# Minibinder design review: a Bacillaceae flavodoxin

The target is a flavodoxin from Bacillaceae.

Target sequence: MSVLLVYATLSGHTEELAELIKDRLEEADITVDVKEAYEAEPHEFASYDLVIIGTYTFGDGDIPDDVIDFYEELQQTDLTGQLFALFGSGDTSYEHFAGAVDRMDEAIREQQGMLIATKMKFDSDNDIQETEEQVDTFVAEILDARDQWQVHG

Starting binder sequence: SLPEAYFRNLVFTFKNMADHGRENGETDPVFKADVKQAAEIVETLKEKAGPEIMKLVKEEIDKQLEIASKDPKLKKMVEELEKMKKQL

Predicted structure:
Amino acid sequence: MSVLLVYATLSGHTEELAELIKDRLEEADITVDVKEAYEAEPHEFASYDLVIIGTYTFGDGDIPDDVIDFYEELQQTDLTGQLFALFGSGDTSYEHFAGAVDRMDEAIREQQGMLIATKMKFDSDNDIQETEEQVDTFVAEILDARDQWQVHG
Amino acid sequence: SLPEAYFRNLVFTFKNMADHGRENGETDPVFKADVKQAAEIVETLKEKAGPEIMKLVKEEIDKQLEIASKDPKLKKMVEELEKMKKQL
């Protein structure tokens, strides 16, 4: 299983999550390539079994400006047969907590892509223990989905 | 560039601060969340941006201070902008 991890970060929190996810997947013998969203292009996705996208959220649920080109290209790419997992950060004070993750979900589904794990939404106020617990759960769901797939494939 | 995108996010965050401060009040959690995000963007720009973009950051803070100082509903926004300015 080959994985592309694309992330966008503001203060380093999303980058730290990306590194934790990468480390956990590599411990399970999964190769992970990492790119920042402003350097990534959706036409690369076909080279990977799974694409993981992590984004921070701008304001109340908006896509940050450093992610907008990637997001708009995603909205215009046929993603049929492509598998995804989504994570990101936000602030629970907003009505649309971590809503950039939900916008990515909508774009992926509109283009016929499929999520294999529950979206991981991390509150920027979480401590390190809470953060690691969320990452472990997220990765476990990815590994479970991989196992189901190999059985049916 | 990445610093240019962060600067554009900052401009929009200041707009959100003003809008939420006027509509919801400056004790509302949404206003406080906007302030927190603006501070994060400013800190990241201080770390990553060059002199050209940092000049724009200072000019934008001064612009927003001038606007917010004329609005009695935005006293806390003025205080937060002054704090950001002092740290540049």

All structures and outcomes here are computational predictions, and none has been checked by experiment.

## 1. N9Q

N9Q, in the binder's first helix, scores far below the starting design. Binder N9 lies against target F58 and D65, hydrogen bonding to the D65 backbone and to D66, whereas the variant has no reliable pose. Glutamine keeps the amide but adds a carbon, so these bonds may depend on asparagine's shorter reach.

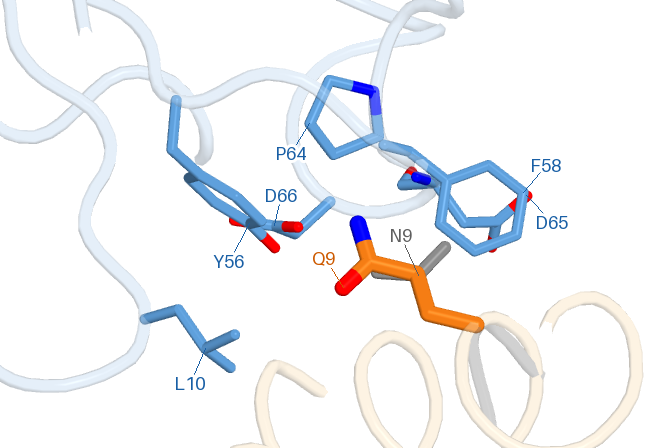
Close-up of N9Q on the starting pose, with the old side chain gray, the new one orange and target residues, including F58, D65 and D66, blue. Here and below, any dashes link polar atoms that lie close in one sampled model; the text goes by what most predictions agree on, which may be fewer bonds.

## 2. Y6R

With Y6R, also in helix 1, predicted affinity is essentially unchanged. Arginine keeps tyrosine's hydrogen bond to the target T9 backbone and its packing on L10, and turns the contact with D66 into a salt bridge. Meanwhile, binder R8 stops packing on target D65, and binder N9 loses its hydrogen bond to D66. These losses may offset the new charge pair. The starting design remains the current lead.

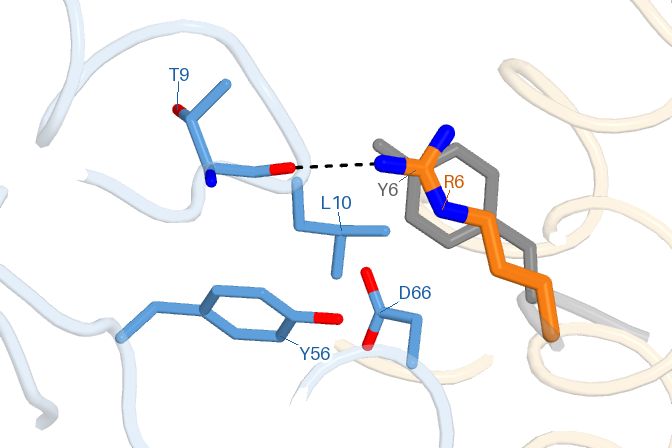
Y6R beside target T9, L10, Y56 and D66.

## 3. L2R/A33M

L2R/A33M makes the modelled interaction much weaker. In the current lead, binder L2 in helix 1 rests on target Y38 and D66, and binder A33 in helix 2 touches target Y94. Both replacements are longer, and the model cannot place the variant with confidence. Either mutation, or the combination, could be responsible.

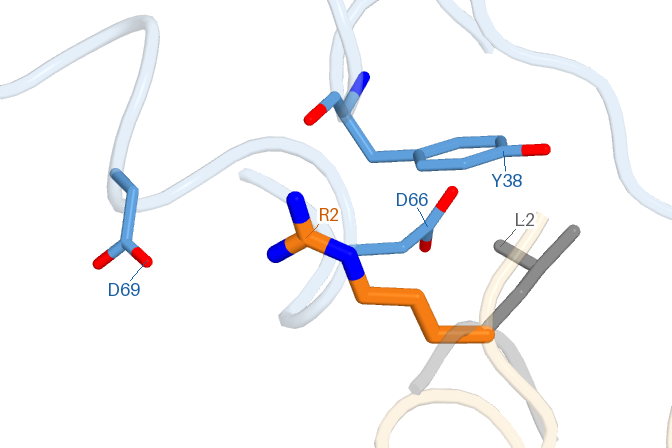
L2R on the lead's pose, near target Y38, D66 and D69.

## 4. A33M/Q37Y

A33M/Q37Y scores far below the current lead, and no dependable complex emerges. Binder Q37, a turn along helix 2 from A33, normally hydrogen bonds to the backbone of target T57 and G59 while lying against F58. The pair removes that amide and adds bulk where alanine meets target Y94. This variant alone cannot separate the two effects.

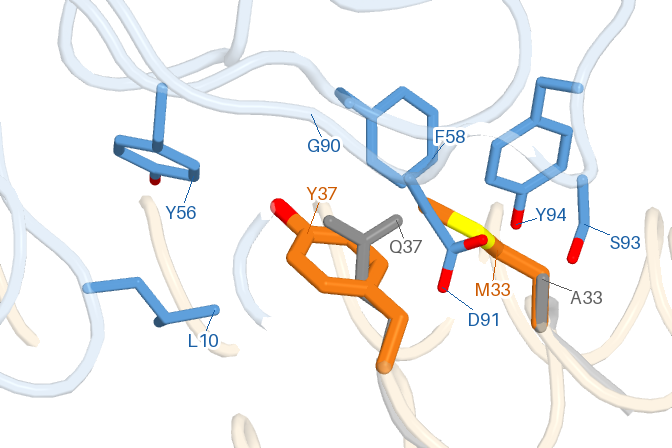
Q37Y and A33M on the lead's pose, with target Y56, F58, S93 and Y94.

## 5. Q37Y

Q37Y alone also gives much lower predicted affinity. The binder again lacks a credible pose, so this mutation is sufficient for the loss without A33M. Tyrosine could in principle pack on target F58, but its rigid ring and single hydroxyl probably cannot reproduce glutamine's bonds to the backbone of that loop.

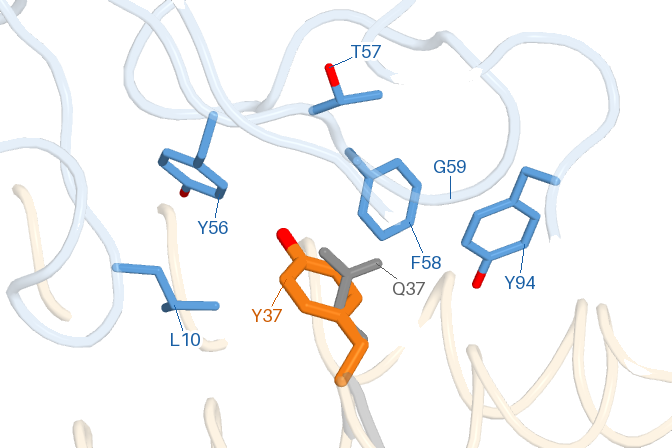
Q37Y on the lead's pose, beside target T57, F58 and G59.

## 6. R8I/I41F

The modelled interaction gets stronger with R8I/I41F, and this variant becomes the current lead. In helix 2, binder I41 touches only target L10, while F41 extends to Y56 and F58 as well. In helix 1, binder I8 still packs on target D65 but gives up arginine's salt bridge to it.

A broad ring suits this patch of leucine and aromatic side chains, making the added packing a plausible source of the gain. Neither mutation is tested alone, however, so the credit belongs to the pair. Both are carried forward.

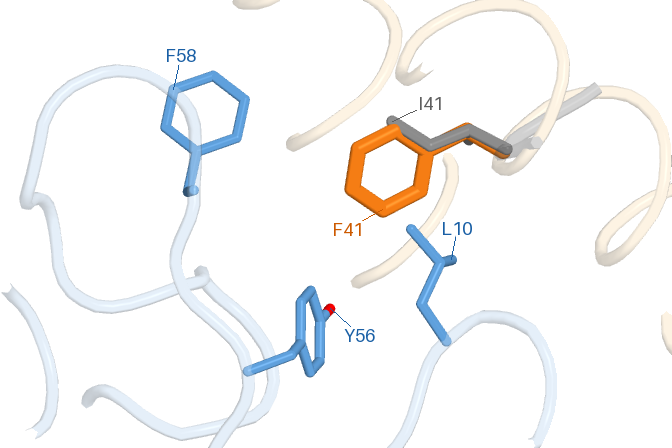
I41F with target L10, Y56 and F58.

## 7. A5F

A5F scores far below the current lead. Binder A5 sits in helix 1 against target D65 and D66, and with phenylalanine there the docking becomes uncertain. A methyl group fits where surfaces approach closely, whereas a large nonpolar ring would probably crowd the aspartates and shield their charges from water.

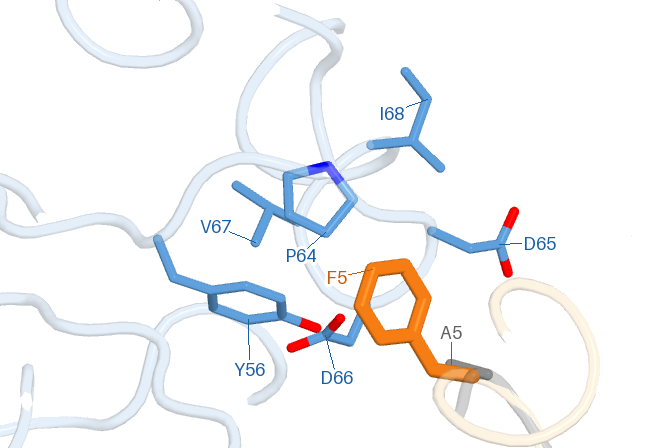
A5F on the lead's pose, near target P64, D65 and D66.

## 8. T13M/E40R

Predicted affinity is much lower for T13M/E40R. Binder T13 in helix 1 only grazes target F58, and binder E40 in helix 2 leans on target L10. The variant lengthens the first side chain and reverses the charge of the second, and yields no trustworthy pose. The modest original contacts do not explain so large a drop or show which mutation causes it.

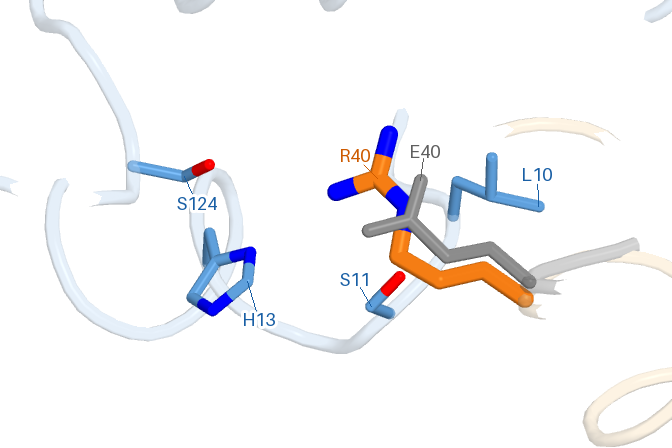
E40R on the lead's pose, near target L10, S11, H13 and S124.

## 9. L2F/F41Y

L2F/F41Y greatly weakens the modelled interaction and leaves the binder's placement unresolved. The first mutation puts a rigid ring where leucine meets target Y38 and D66. The second adds a hydroxyl to the ring that lies among target L10, Y56 and F58. An awkward fit at position 2 or a hydroxyl buried without a partner could each be costly, and the variant does not distinguish them.

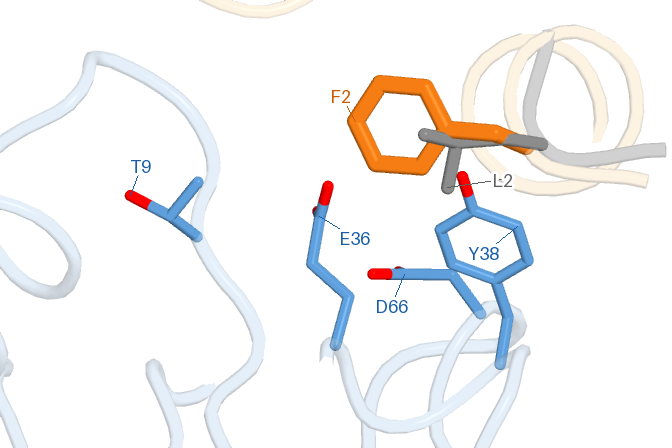
L2F on the lead's pose, with target T9, E36, Y38 and D66.

## 10. Q37G

Q37G scores far below the current lead, with no convincing pose. Glycine removes the side chain that bonds to the target T57 and G59 backbone and packs on F58, and it also tends to loosen a helix. Since both a larger and a smaller residue fare badly here, the position probably needs glutamine's particular reach and hydrogen bonding.

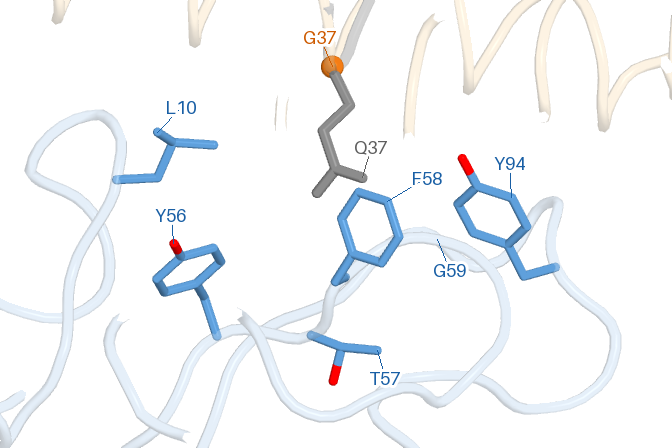
Q37G on the lead's pose, beside target T57, F58 and G59.

## 11. N9K/P29Y

With N9K/P29Y, predicted affinity is far lower and the model settles on no clear arrangement. Lysine might seem suited to target D65 and D66, but it replaces the short amide that hydrogen bonds to them. Binder P29, in helix 2, makes only a glancing contact with target S93. The result is consistent with the sensitivity seen in N9Q, although P29Y may contribute.

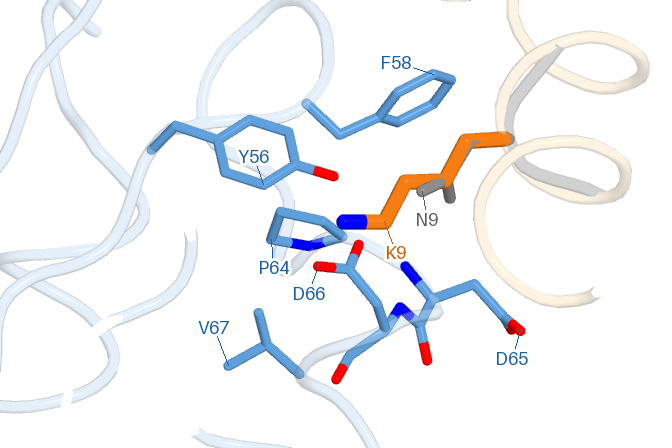
N9K on the lead's pose, near target F58, D65 and D66.

## 12. N9R/E82R

The modelled interaction gets weaker with N9R/E82R. Binder R9 still packs on target F58 and D65, and it gains a salt bridge to D65 and a hydrogen bond to the I63 backbone. In exchange, asparagine's bonds to the D65 backbone and D66 disappear.

Other contacts go too: binder Y6 leaves target D66, binder I8 leaves target D65, and binder F41 leaves target Y56. This suggests that the longer side chain disturbs the surrounding fit. Binder position 82, in helix 4, has no consistent target contact as either residue.

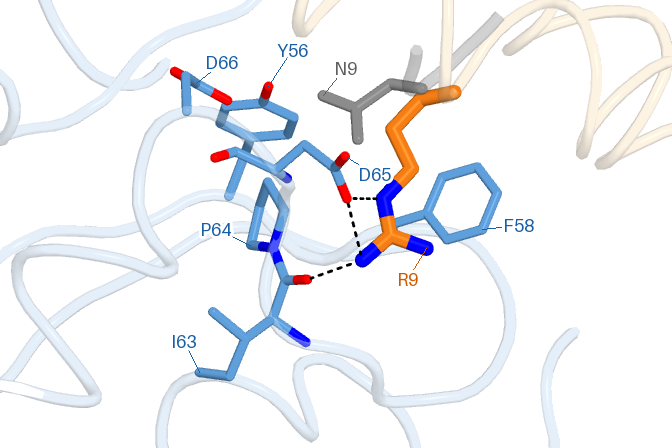
N9R with target F58, I63, D65 and D66.

## 13. A33E/K36Q

A33E/K36Q scores far below the current lead and cannot be docked reliably. These helix 2 mutations put a carboxylate where alanine touches target Y94 and remove the lysine that forms a salt bridge with target D125. Both make the binder more negative opposite an acidic target, a plausible liability, though their separate effects are unknown.

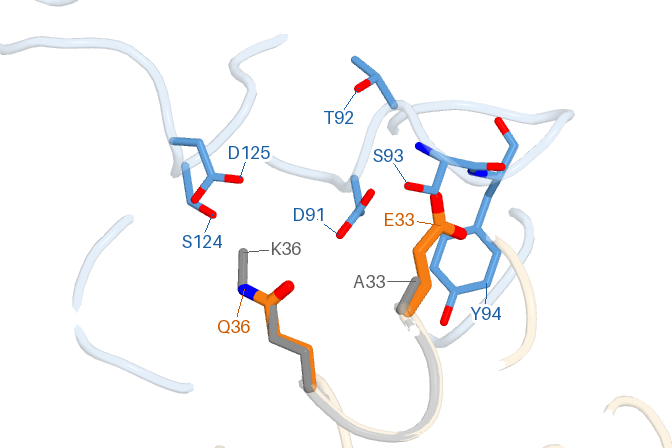
A33E and K36Q on the lead's pose, near target D91, Y94, S124 and D125.

## 14. N9R

On its own, N9R gives much lower predicted affinity than the current lead. The asparagine's hydrogen bonds at target D65 and D66 are given up, and this time no well-defined pose results. The drop is larger than with E82R present, a difference the contacts do not explain. Every replacement tried at binder position 9 is longer than asparagine, which points to a need for a short polar group.

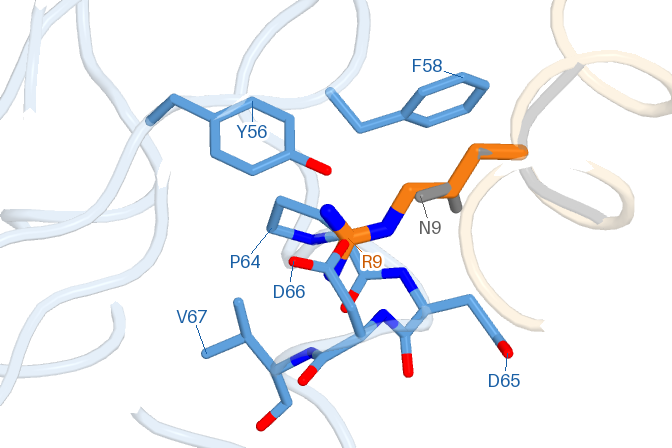
N9R on the lead's pose, beside target F58, P64, D65 and D66.

## 15. A33M/E40H

A33M/E40H makes the modelled interaction far weaker, and the binder's position is again uncertain. Methionine enlarges the side chain facing target Y94, while histidine replaces the glutamate lying on target L10. Every variant that enlarges binder A33 scores poorly, which hints at limited room. Each also carries a second mutation, so that reading remains tentative.

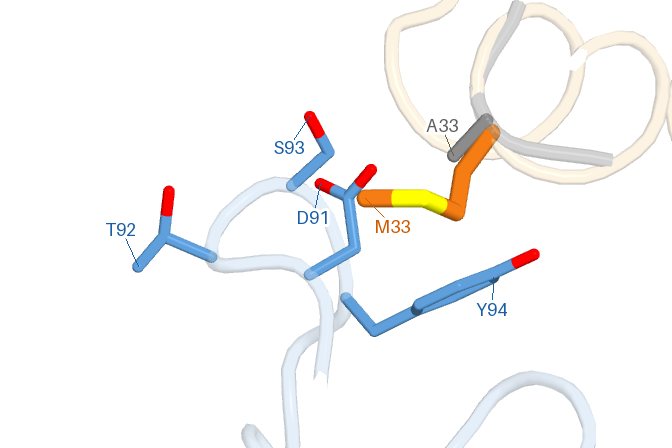
A33M on the lead's pose, near target D91, T92, S93 and Y94.

## 16. L2K

L2K scores far above the current lead and takes its place. Binder K2 keeps leucine's packing on target Y38, leaves D66 and forms a salt bridge with E36 on a target strand. Lysine appears well matched, with a flexible hydrocarbon stem for the ring and a charged tip for the carboxylate.

The gain comes even though binder Y6 and N9 lose their contacts with target D66 and binder F41 no longer reaches target Y56. The earlier L2R variant also carried A33M, so it does not show whether arginine could serve here.

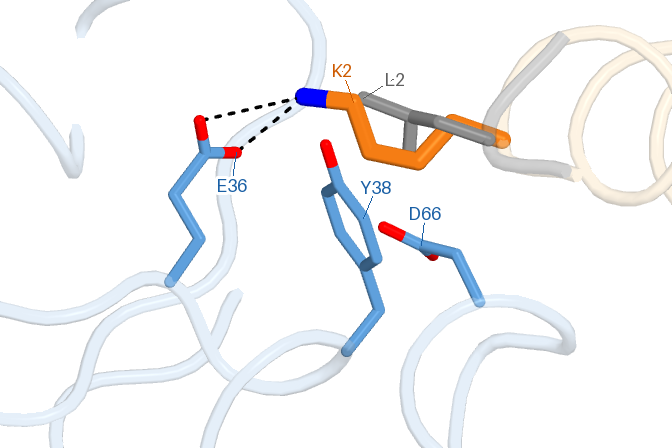
L2K with target E36, Y38 and D66.

## What this target wants from a binder

The best design overall is L2K/R8I/I41F. It has a confidently modelled interface and far higher predicted affinity than the starting design.

Final binder sequence: SKPEAYFINLVFTFKNMADHGRENGETDPVFKADVKQAAEFVETLKEKAGPEIMKLVKEEIDKQLEIASKDPKLKKMVEELEKMKKQL

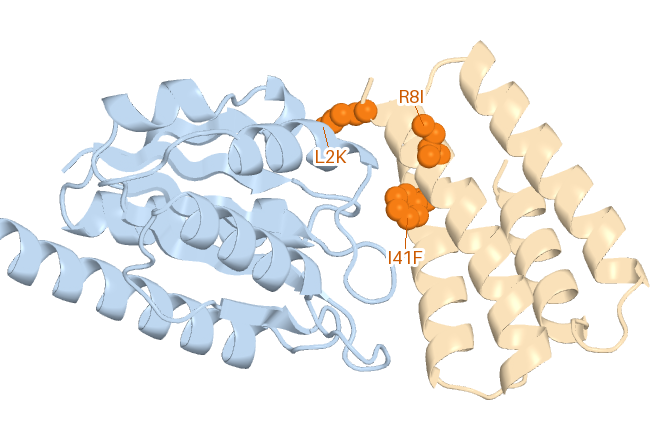
The final complex, with the target pale blue, the binder pale orange and the side chains that differ from the start as orange spheres.

On helix 1, the predictions favor lysine at position 2, spanning target Y38 and E36, a small residue at 5 against target D65 and D66, and asparagine at 9 for the target D65 backbone. Tyrosine and arginine serve about equally at 6, beside target T9 and L10. Isoleucine at 8 suggests that a salt bridge to target D65 is dispensable, at least alongside F41.

On helix 2, they favor glutamine at 37 for the backbone of target T57 and G59, and phenylalanine at 41, introduced together with I8, against target L10 and F58. Binder V30, A33 and D34 meet target Y94, and binder K36 engages target S124 and D125. Binder F12 adds packing on target F58, while binder E40 and T44 cover target L10. These supporting residues are never mutated singly, so their individual importance is less certain.

The predictions argue against a bulky ring at 5, longer side chains at 9 and the loss of glutamine at 37, and more tentatively against enlarging 33. Although the target is acidic, extra positive charge is not enough by itself. It is favored where it reaches a carboxylate and leaves the key packing and backbone hydrogen bonds in place.